Designing a minibinder against a DUF4275 domain-containing protein

The surface covered by the binder is made of a helix, neighbouring strands and several loops of a DUF4275 domain-containing protein from Exiguobacterium. The helix presents small alanine side chains beside a histidine and an arginine, the strands supply aromatic rings, and the loops mix hydrophobic and charged groups.

The target sequence, which may be one domain of the full protein: MNPLIERLTAKGVEVTEVEDRGEEARQTWVAHFIRPEQRTRLSPYLWEDIGAETDGCLVGTAAEHAFERAGKWKAMLFFQHSNDVLELDLTQAQPLARKELIVETMDYADIYIVDPAYTWTYVIPHEADWGPYFFTKLRTKGDH

The starting design, a 63-residue minibinder: PDYIDLDEPEGLEEFVAGGDEELKRPLIEMDLKRQAGLPPEEYENLSTDEALELAKAYIAANQ

This is the structural model for those sequences.
């Protein structure tokens, strides 16, 4: 049972659970958000590979506010340690505070939210002293 | 429901305009760093409006 579904539903989020798509989601997320040179040495937790000092991201309250602005339509939510994926409809959702998104079950504790086209992501590590993070995708076209 | 498309220049502009005033500059700078790879000296002396227009131009160029 995934307790996050109940919490999201209580906030007006429509949730569709999709099994066995988590590896695909993590690989696609890496392709949009992690610089190519880091991809050969990925950390055990993808959020550890966010280059905040060199790449820029919003952290904490700023990240929460950005997610509240961006997350008004559809999103996909996936995990570090589960292959479950949640497809979300956020159009009628109340604001989602970090406490509503943190669950005690470690399989669901590290959360990655992304818009359907992978233009932004909102990341909530299981460790309370870190994040949340919000950042836009990397673009490689037009490099140099 | 209002969808904000960050792959469009107007989407970034709408995203910045609707947020807290104190967060406008950080949002723009994050996007410039991630999208364009620009070091701070490329944008630090631009006004916030100028920095936004620069970020929008990079989005348009990458479509």
């Amino acid at each position: 049972m995934n307790p996050l579904i109940e919490r999201l539903t209580a906030k007006g989020v429509e949730v569709t659970e999709v099994e066995d798509r988590g590896e695909e989601a993590r690989q696609t997320w890496v392709a949009h958000f992690i610089r190519p040179e880091q991809r050969t040495r990925l950390s055990p937790y993808l959020w550890e590979d966010i280059g905040a000092e060199t790449d820029g991201c919003l952290v904490g309250t700023a990240a929460e506010h950005a997610f509240e602005r961006a997350g008004k339509w559809k999103a996909m939510l996936f995990f570090q340690h589960s292959n479950d994926v949640l497809e979300l409809d956020l159009t009628q959702a109340q604001p989602l505070a970090r406490k509503e998104l943190i669950v005690e079950t470690m399989d669901y504790a590290d959360i990655y939210i992304v818009d359907p086209a992978y233009t932004w992501t909102y990341v909530i590590p299981h460790e309370a002293d870190w994040g949340p993070y919000f950042f836009t995708k990397l673009r490689t076209k037009g490099d140099h | 429901p209002d969808y904000i498309d960050l792959d469009e220049p107007e989407g970034l502009e709408e995203f910045v305009a609707g947020g807290d005033e104190e967060l406008k500059r950080p949002l723009i700078e994050m996007d410039l760093k991630r999208q364009a790879g620009l070091p701070p000296e490329e944008y630090e002396n631009l006004s916030t409006d100028e920095a936004l227009e620069l970020a929008k131009a990079y989005i348009a160029a990458n479509q």

At the start, the binder's N-terminal loop places L6 against target W120 and pairs D7 with target K137 and R139. From the first helix, binder F15 meets target A66, R69, A70 and F134. The second helix lays L23, L27 and M30 across a target patch that includes C57, L58, A62, H65 and F135.

Each mutant is made from, and compared with, the best design so far, called the reference. All structures and outcomes here are computed predictions, untested by experiment.

1. The binder replacements G19F, R34N and Q35N together increase predicted affinity. Loop residue G19 only grazes target R69, whereas F19 covers target A66, R69, A70 and F134. In the second helix, N34 exchanges the arginine's broad contacts for a backbone hydrogen bond with target R35, while N35 adds contact with target L138 and a hydrogen bond to the R139 backbone. The pose shifts, bringing binder F15 against target W120. Burying a ring over the alanines plausibly helps, but this mutant cannot divide the credit among its replacements. It becomes the reference.

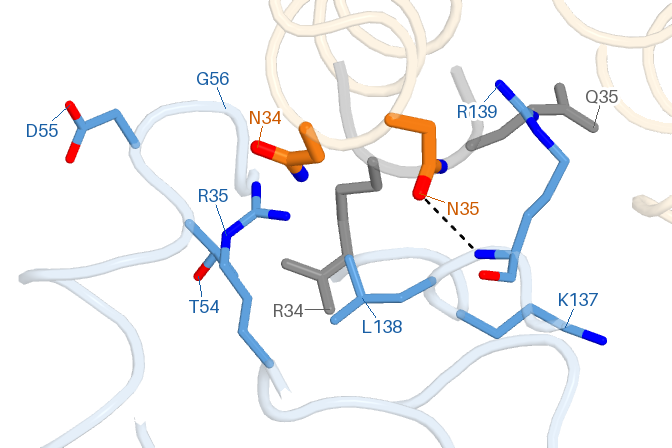
R34N and Q35N near target R35, D55, L138 and R139, with old side chains in gray, new ones in orange and target residues in blue. Here and below, any dashes link polar atoms that lie close in one sampled model; a bond that most other predictions lack is treated as absent in the text.

2. With D2F, D20N and I59W, predicted affinity decreases sharply. In the binder's N-terminal loop, F2 rests on target W73, and in the third helix, W59 keeps the contact with target R139 and adds K141. Loop residue 20, however, loses its charge and its salt bridge to target R69. That loss may outweigh the added packing, although any of the replacements could be responsible.

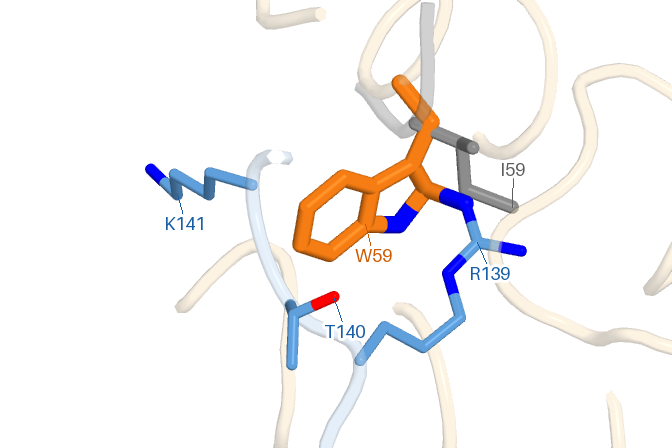
I59W beside target R139, T140 and K141.

3. Combining L6E, D7Q and I59D causes a large decrease in predicted affinity. The mutant cannot be placed reliably on the target, so only the old contacts offer clues. Binder L6 lies against target T119, T136 and K137, binder D7 forms a salt bridge with K137, and binder I59 touches target R139. Putting charges at hydrophobic contact positions while neutralising an existing ion pair probably undermines this region.

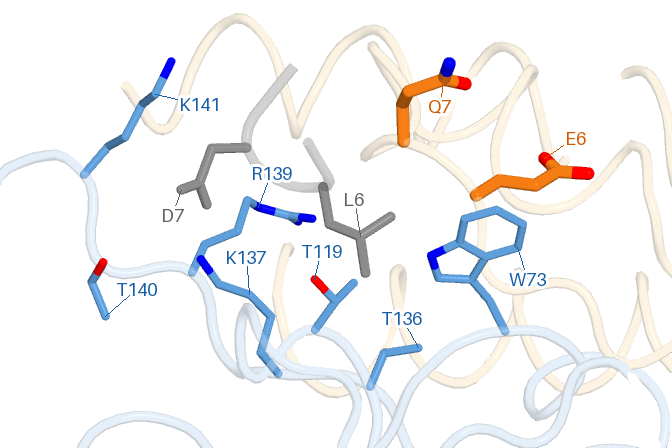
L6E and D7Q laid onto the reference pose, near target T119, T136, K137 and R139.

4. P26Y on its own decreases predicted affinity greatly. Binder P26, in the second helix, makes only glancing contact with target L58, and no dependable pose emerges for the tyrosine mutant. So light a contact does not explain the result. The ring may be too bulky here, or proline may help set the local backbone shape.

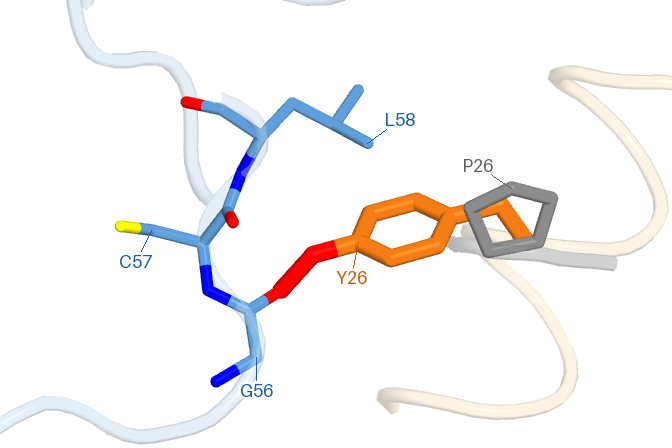
P26Y with target G56, C57 and L58.

5. For the mutant carrying E8S, L23F and P26L, predicted affinity falls steeply, and the binding arrangement is uncertain. In the reference, binder E8 has no lasting target contact, while binder L23 in the second helix fits against target H65 and A66. Larger side chains at 23 and 26 might crowd the interface. The result agrees with a preference for proline at 26, without isolating it.

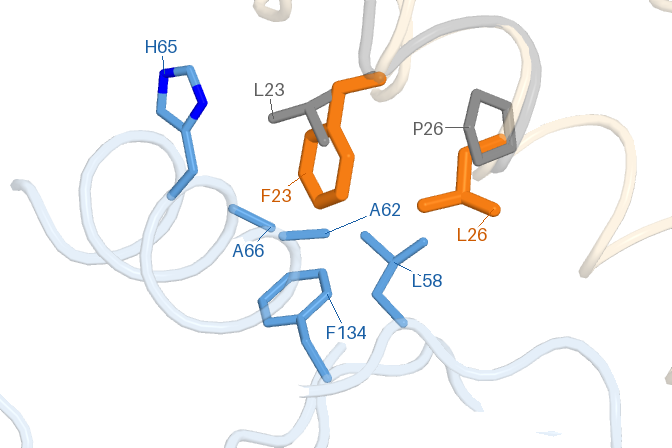
L23F and P26L superimposed on the reference pose, beside target L58, A62, H65 and A66.

6. E8D leaves predicted affinity about the same. Neither acid at this binder loop position engages the target steadily, so shortening the side chain probably has little to disturb. Contacts appear elsewhere, including binder Y3 with target W73 and P116, but bring no clear benefit. The reference keeps E8.

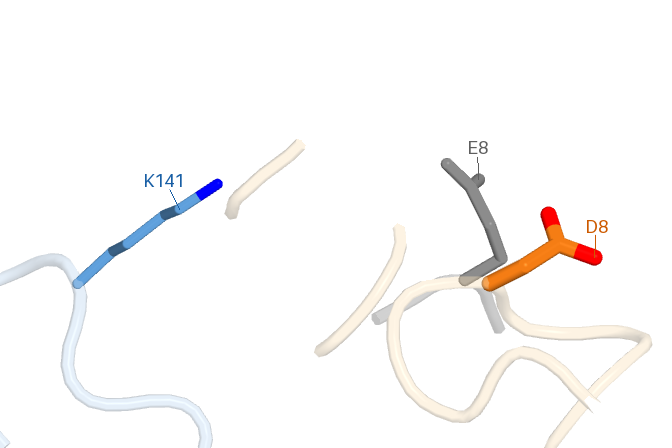
E8D shown with target K141.

7. Predicted affinity increases with M30F. In the binder's second helix, methionine contacts target G56, C57, L58 and F135. Phenylalanine gives up L58 but keeps the others and extends to target T54 and L138. Meanwhile, binder P26 settles against target L58, and binder L23 reaches target A62. A broad, rigid ring seems well suited to the space between the target loop and F135. This mutant is the new reference, carrying M30F along with G19F, R34N and Q35N.

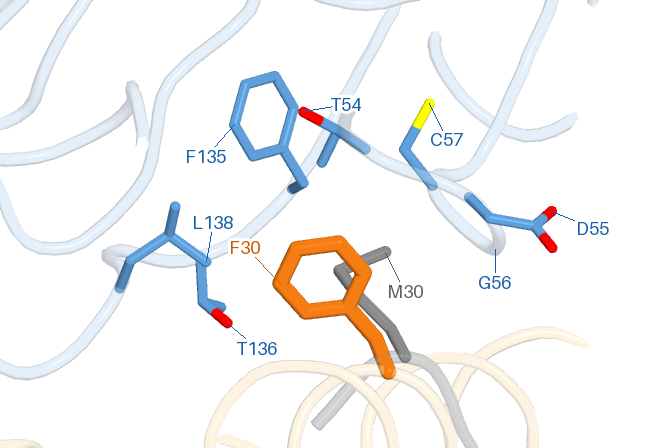
M30F among target T54, G56, C57, F135 and L138.

8. The replacement I4V makes no appreciable difference to predicted affinity. Binder I4, in the N-terminal loop, forms a backbone hydrogen bond with target T119, which V4 merely brushes. Target W73 also switches from binder P1 to D2. This end of the binder appears able to rearrange at little cost, and I4 stays.

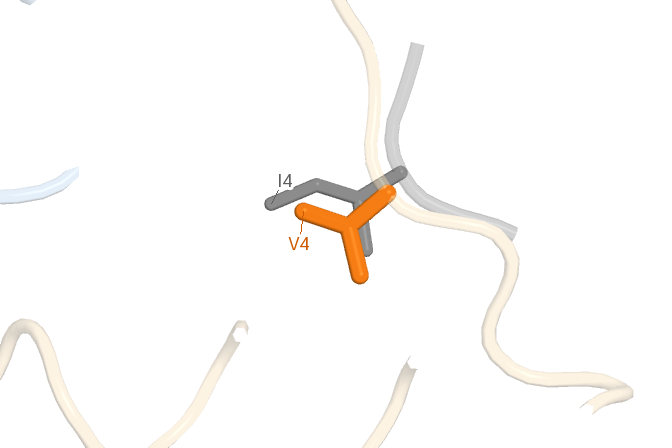
I4V, with no target residue near enough to be drawn.

9. After Y3M, predicted affinity is essentially unchanged. The binder's loop tyrosine lies against target W73, P116 and A117, and methionine retains W73 and A117. A flexible hydrophobic chain can apparently stand in for the ring here, but it offers no advantage and is not kept.

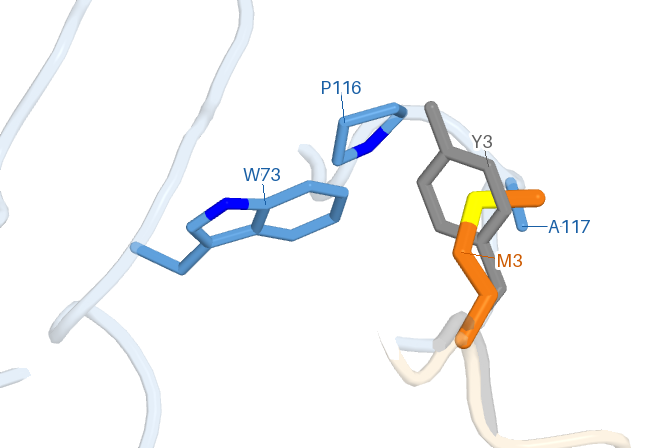
Y3M next to target W73, P116 and A117.

10. F19M decreases predicted affinity. Binder F19 spans target A66 and R69, whereas methionine holds only R69. Binder F15 gains target A70, and binder L6 loses target K137. Here position 19 is tested alone, and the result suggests that a flat ring covers this face of the target helix better than a flexible chain does.

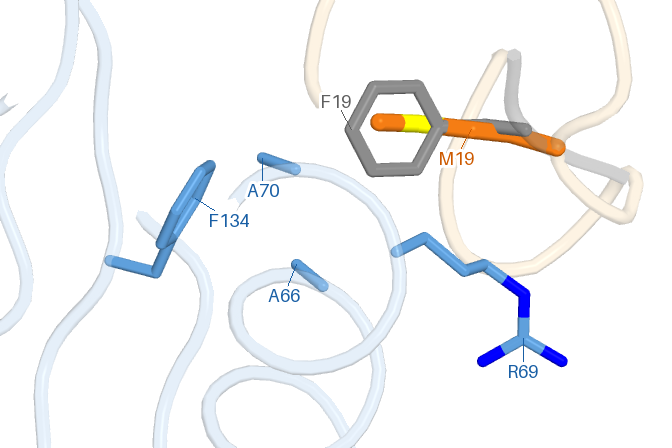
F19M facing target A66, R69, A70 and F134.

11. With I4V, G18S and K33Q together, predicted affinity holds roughly steady. Binder V4 again loses the backbone hydrogen bond to target T119, and S18, in the first helix, loses the one to target R69. In the second helix, Q33 still touches target D55 but cannot form the lysine's salt bridge. These polar interactions look dispensable, although opposing effects could be cancelling. None of the replacements is carried forward.

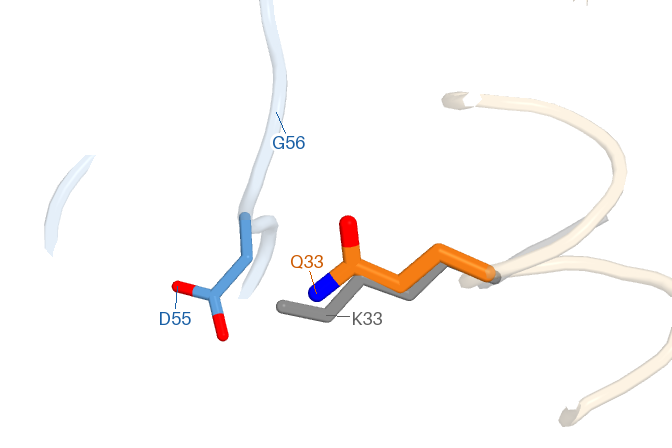
K33Q alongside target D55 and G56.

12. Predicted affinity decreases with L27V. From the binder's second helix, leucine reaches target L58 and F134, while the shorter valine hardly meets L58 and misses F134. Binder L6 also loses target K137. Both side chains at 27 are hydrophobic, so insufficient reach is a likely cause.

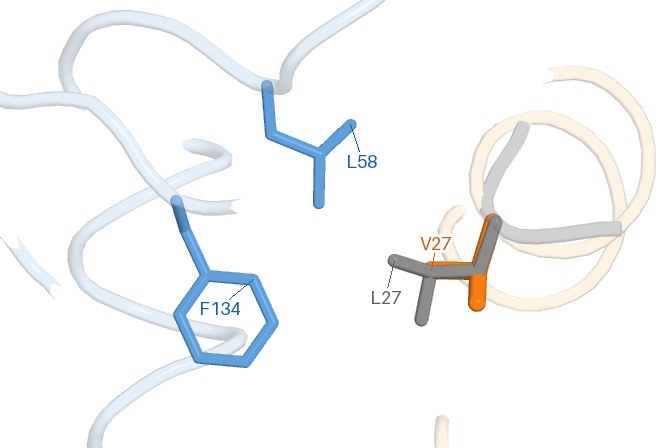
L27V opposite target L58 and F134.

13. The combination of L6N, F30V and K33N sharply decreases predicted affinity, leaving no trustworthy model of the complex. It removes the binder leucine that sits against target T119, T136 and K137, the ring beside target F135, and the salt bridge to target D55. Since K33 was replaced in mutant 11 without evident cost, the hydrophobic losses at 6 and 30 are the likelier causes, though their effects cannot be separated.

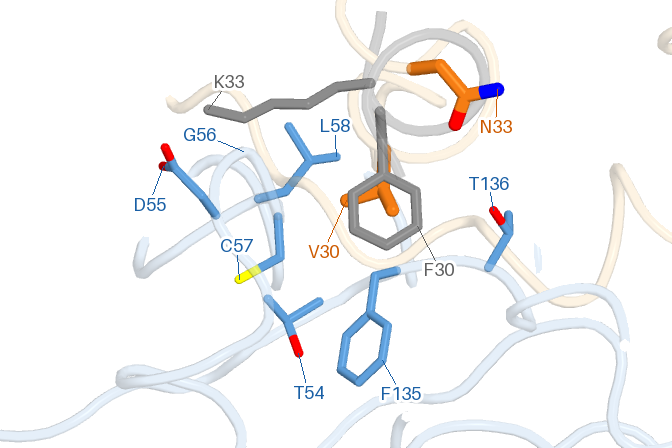
F30V and K33N overlaid on the reference pose, near target D55, G56, C57 and F135.

14. L27I gives much the same predicted affinity as the reference. Binder I27 maintains contact with target L58 but loses F134. Elsewhere, binder L6 loses target K137 and binder F19 gains target A70. The valine mutant shares both losses, so they alone are unlikely to explain its decrease. Firm contact with target L58 better accounts for the difference. The reference retains leucine.

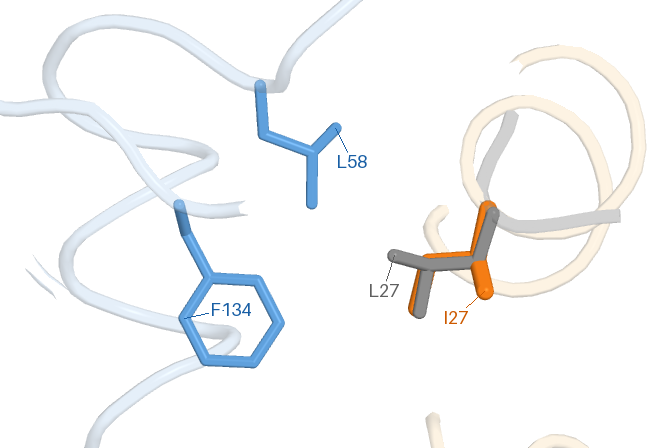
L27I opposite target L58 and F134.

15. F30L brings a decrease in predicted affinity. Binder L30 touches target G56, C57, L58 and F135, just as methionine did, and lacks the ring's contacts with T54 and L138. Binder P26 also parts from target L58, and the hydrogen bond from binder N34 moves from the backbone of target D55 to that of G56. Hydrophobicity alone seems unable to match the ring's size and shape.

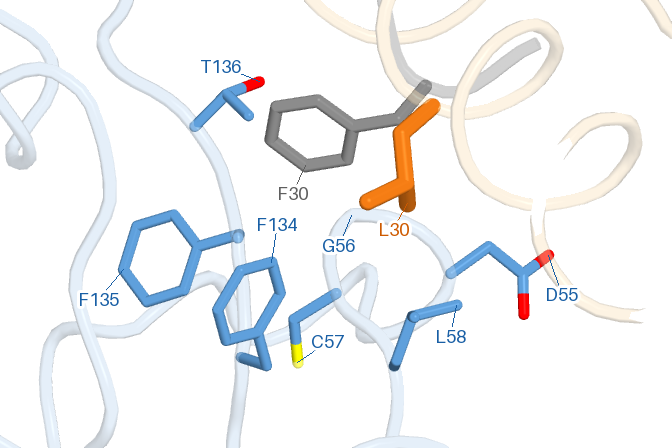
F30L amid target G56, C57, L58 and F135.

16. With F30P, the decrease in predicted affinity is large, and the binder has no well-defined position on the target. Proline is too compact to reproduce the ring's span from target T54 to L138. It also lacks a backbone amide hydrogen, so at this point in the binder's second helix it may distort a segment that carries much of the interface.

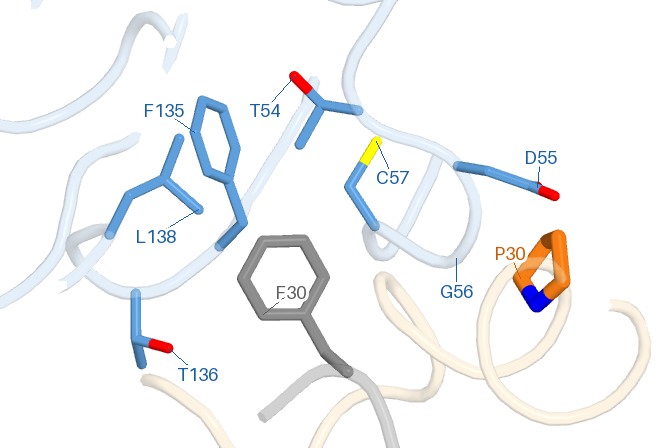
F30P placed on the reference pose, with target T54, G56, C57, F135 and L138.

17. The F30T mutant shows decreased predicted affinity. Binder T30 still meets target G56 and C57 but falls short of T54, F135 and L138. The contacts of binder P26 with target L58 and of binder L6 with target K137 also disappear. A small, polar side chain probably leaves the site underfilled, and a new hydrogen bond from binder N34 to the target G56 backbone does not make up for it.

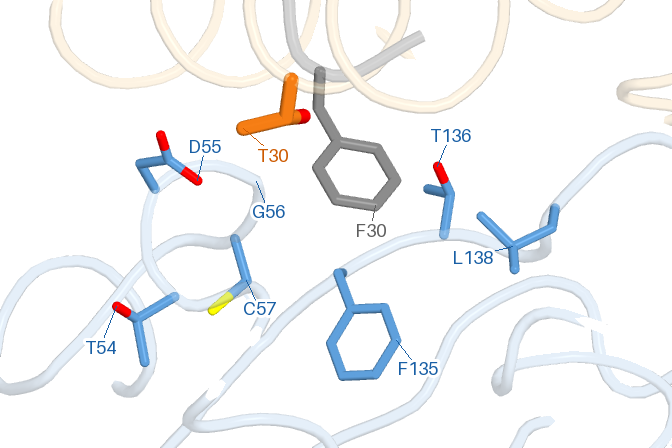
F30T surrounded by target T54, G56, C57, F135 and L138.

The best design overall is mutant 7, which carries G19F, M30F, R34N and Q35N. Its predicted affinity is far higher than that of the starting design, and its interface is modelled with confidence.

Its sequence: PDYIDLDEPEGLEEFVAGFDEELKRPLIEFDLKNNAGLPPEEYENLSTDEALELAKAYIAANQ

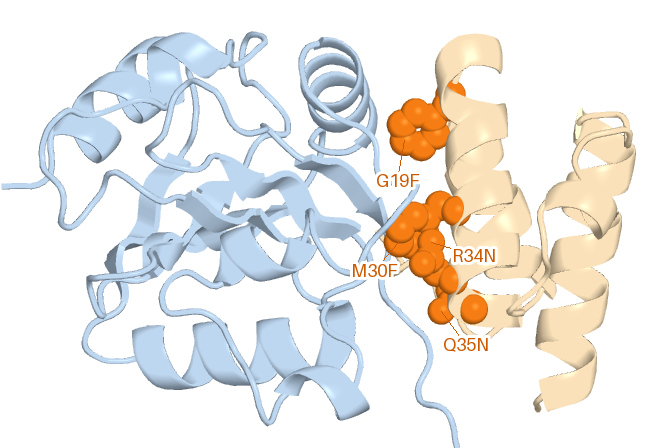
The whole final complex, with the target in pale blue, the binder in pale orange and side chains that differ from the start as orange spheres.

For this target, the predictions favor aromatic rings at binder positions 19 and 30. F19 covers A66 and R69 on the target helix, and F30 spans target T54, G56, C57, F135 and L138. Between them, binder position 27 needs a hydrophobic side chain long enough to press against target L58, with either leucine or isoleucine serving, and position 26 is best left as proline.

The predictions also support keeping binder L6 and L23 as hydrophobic contacts, and binder D7 and D20 as acids facing target K137 and R69, respectively. Binder N34 and N35 supply hydrogen bonds to the target's loop backbones. The case for all of these is less certain, because they were changed only in combination. Binder positions 3, 4, 8, 18 and 33 accept at least modest changes.

The changes to avoid, as modelled, are removing either ring, shortening residue 27, and placing a bulky side chain at 26 or proline at 30. Trading established hydrophobic contacts for polar groups, or neutralising the acids at 7 and 20, also looks risky.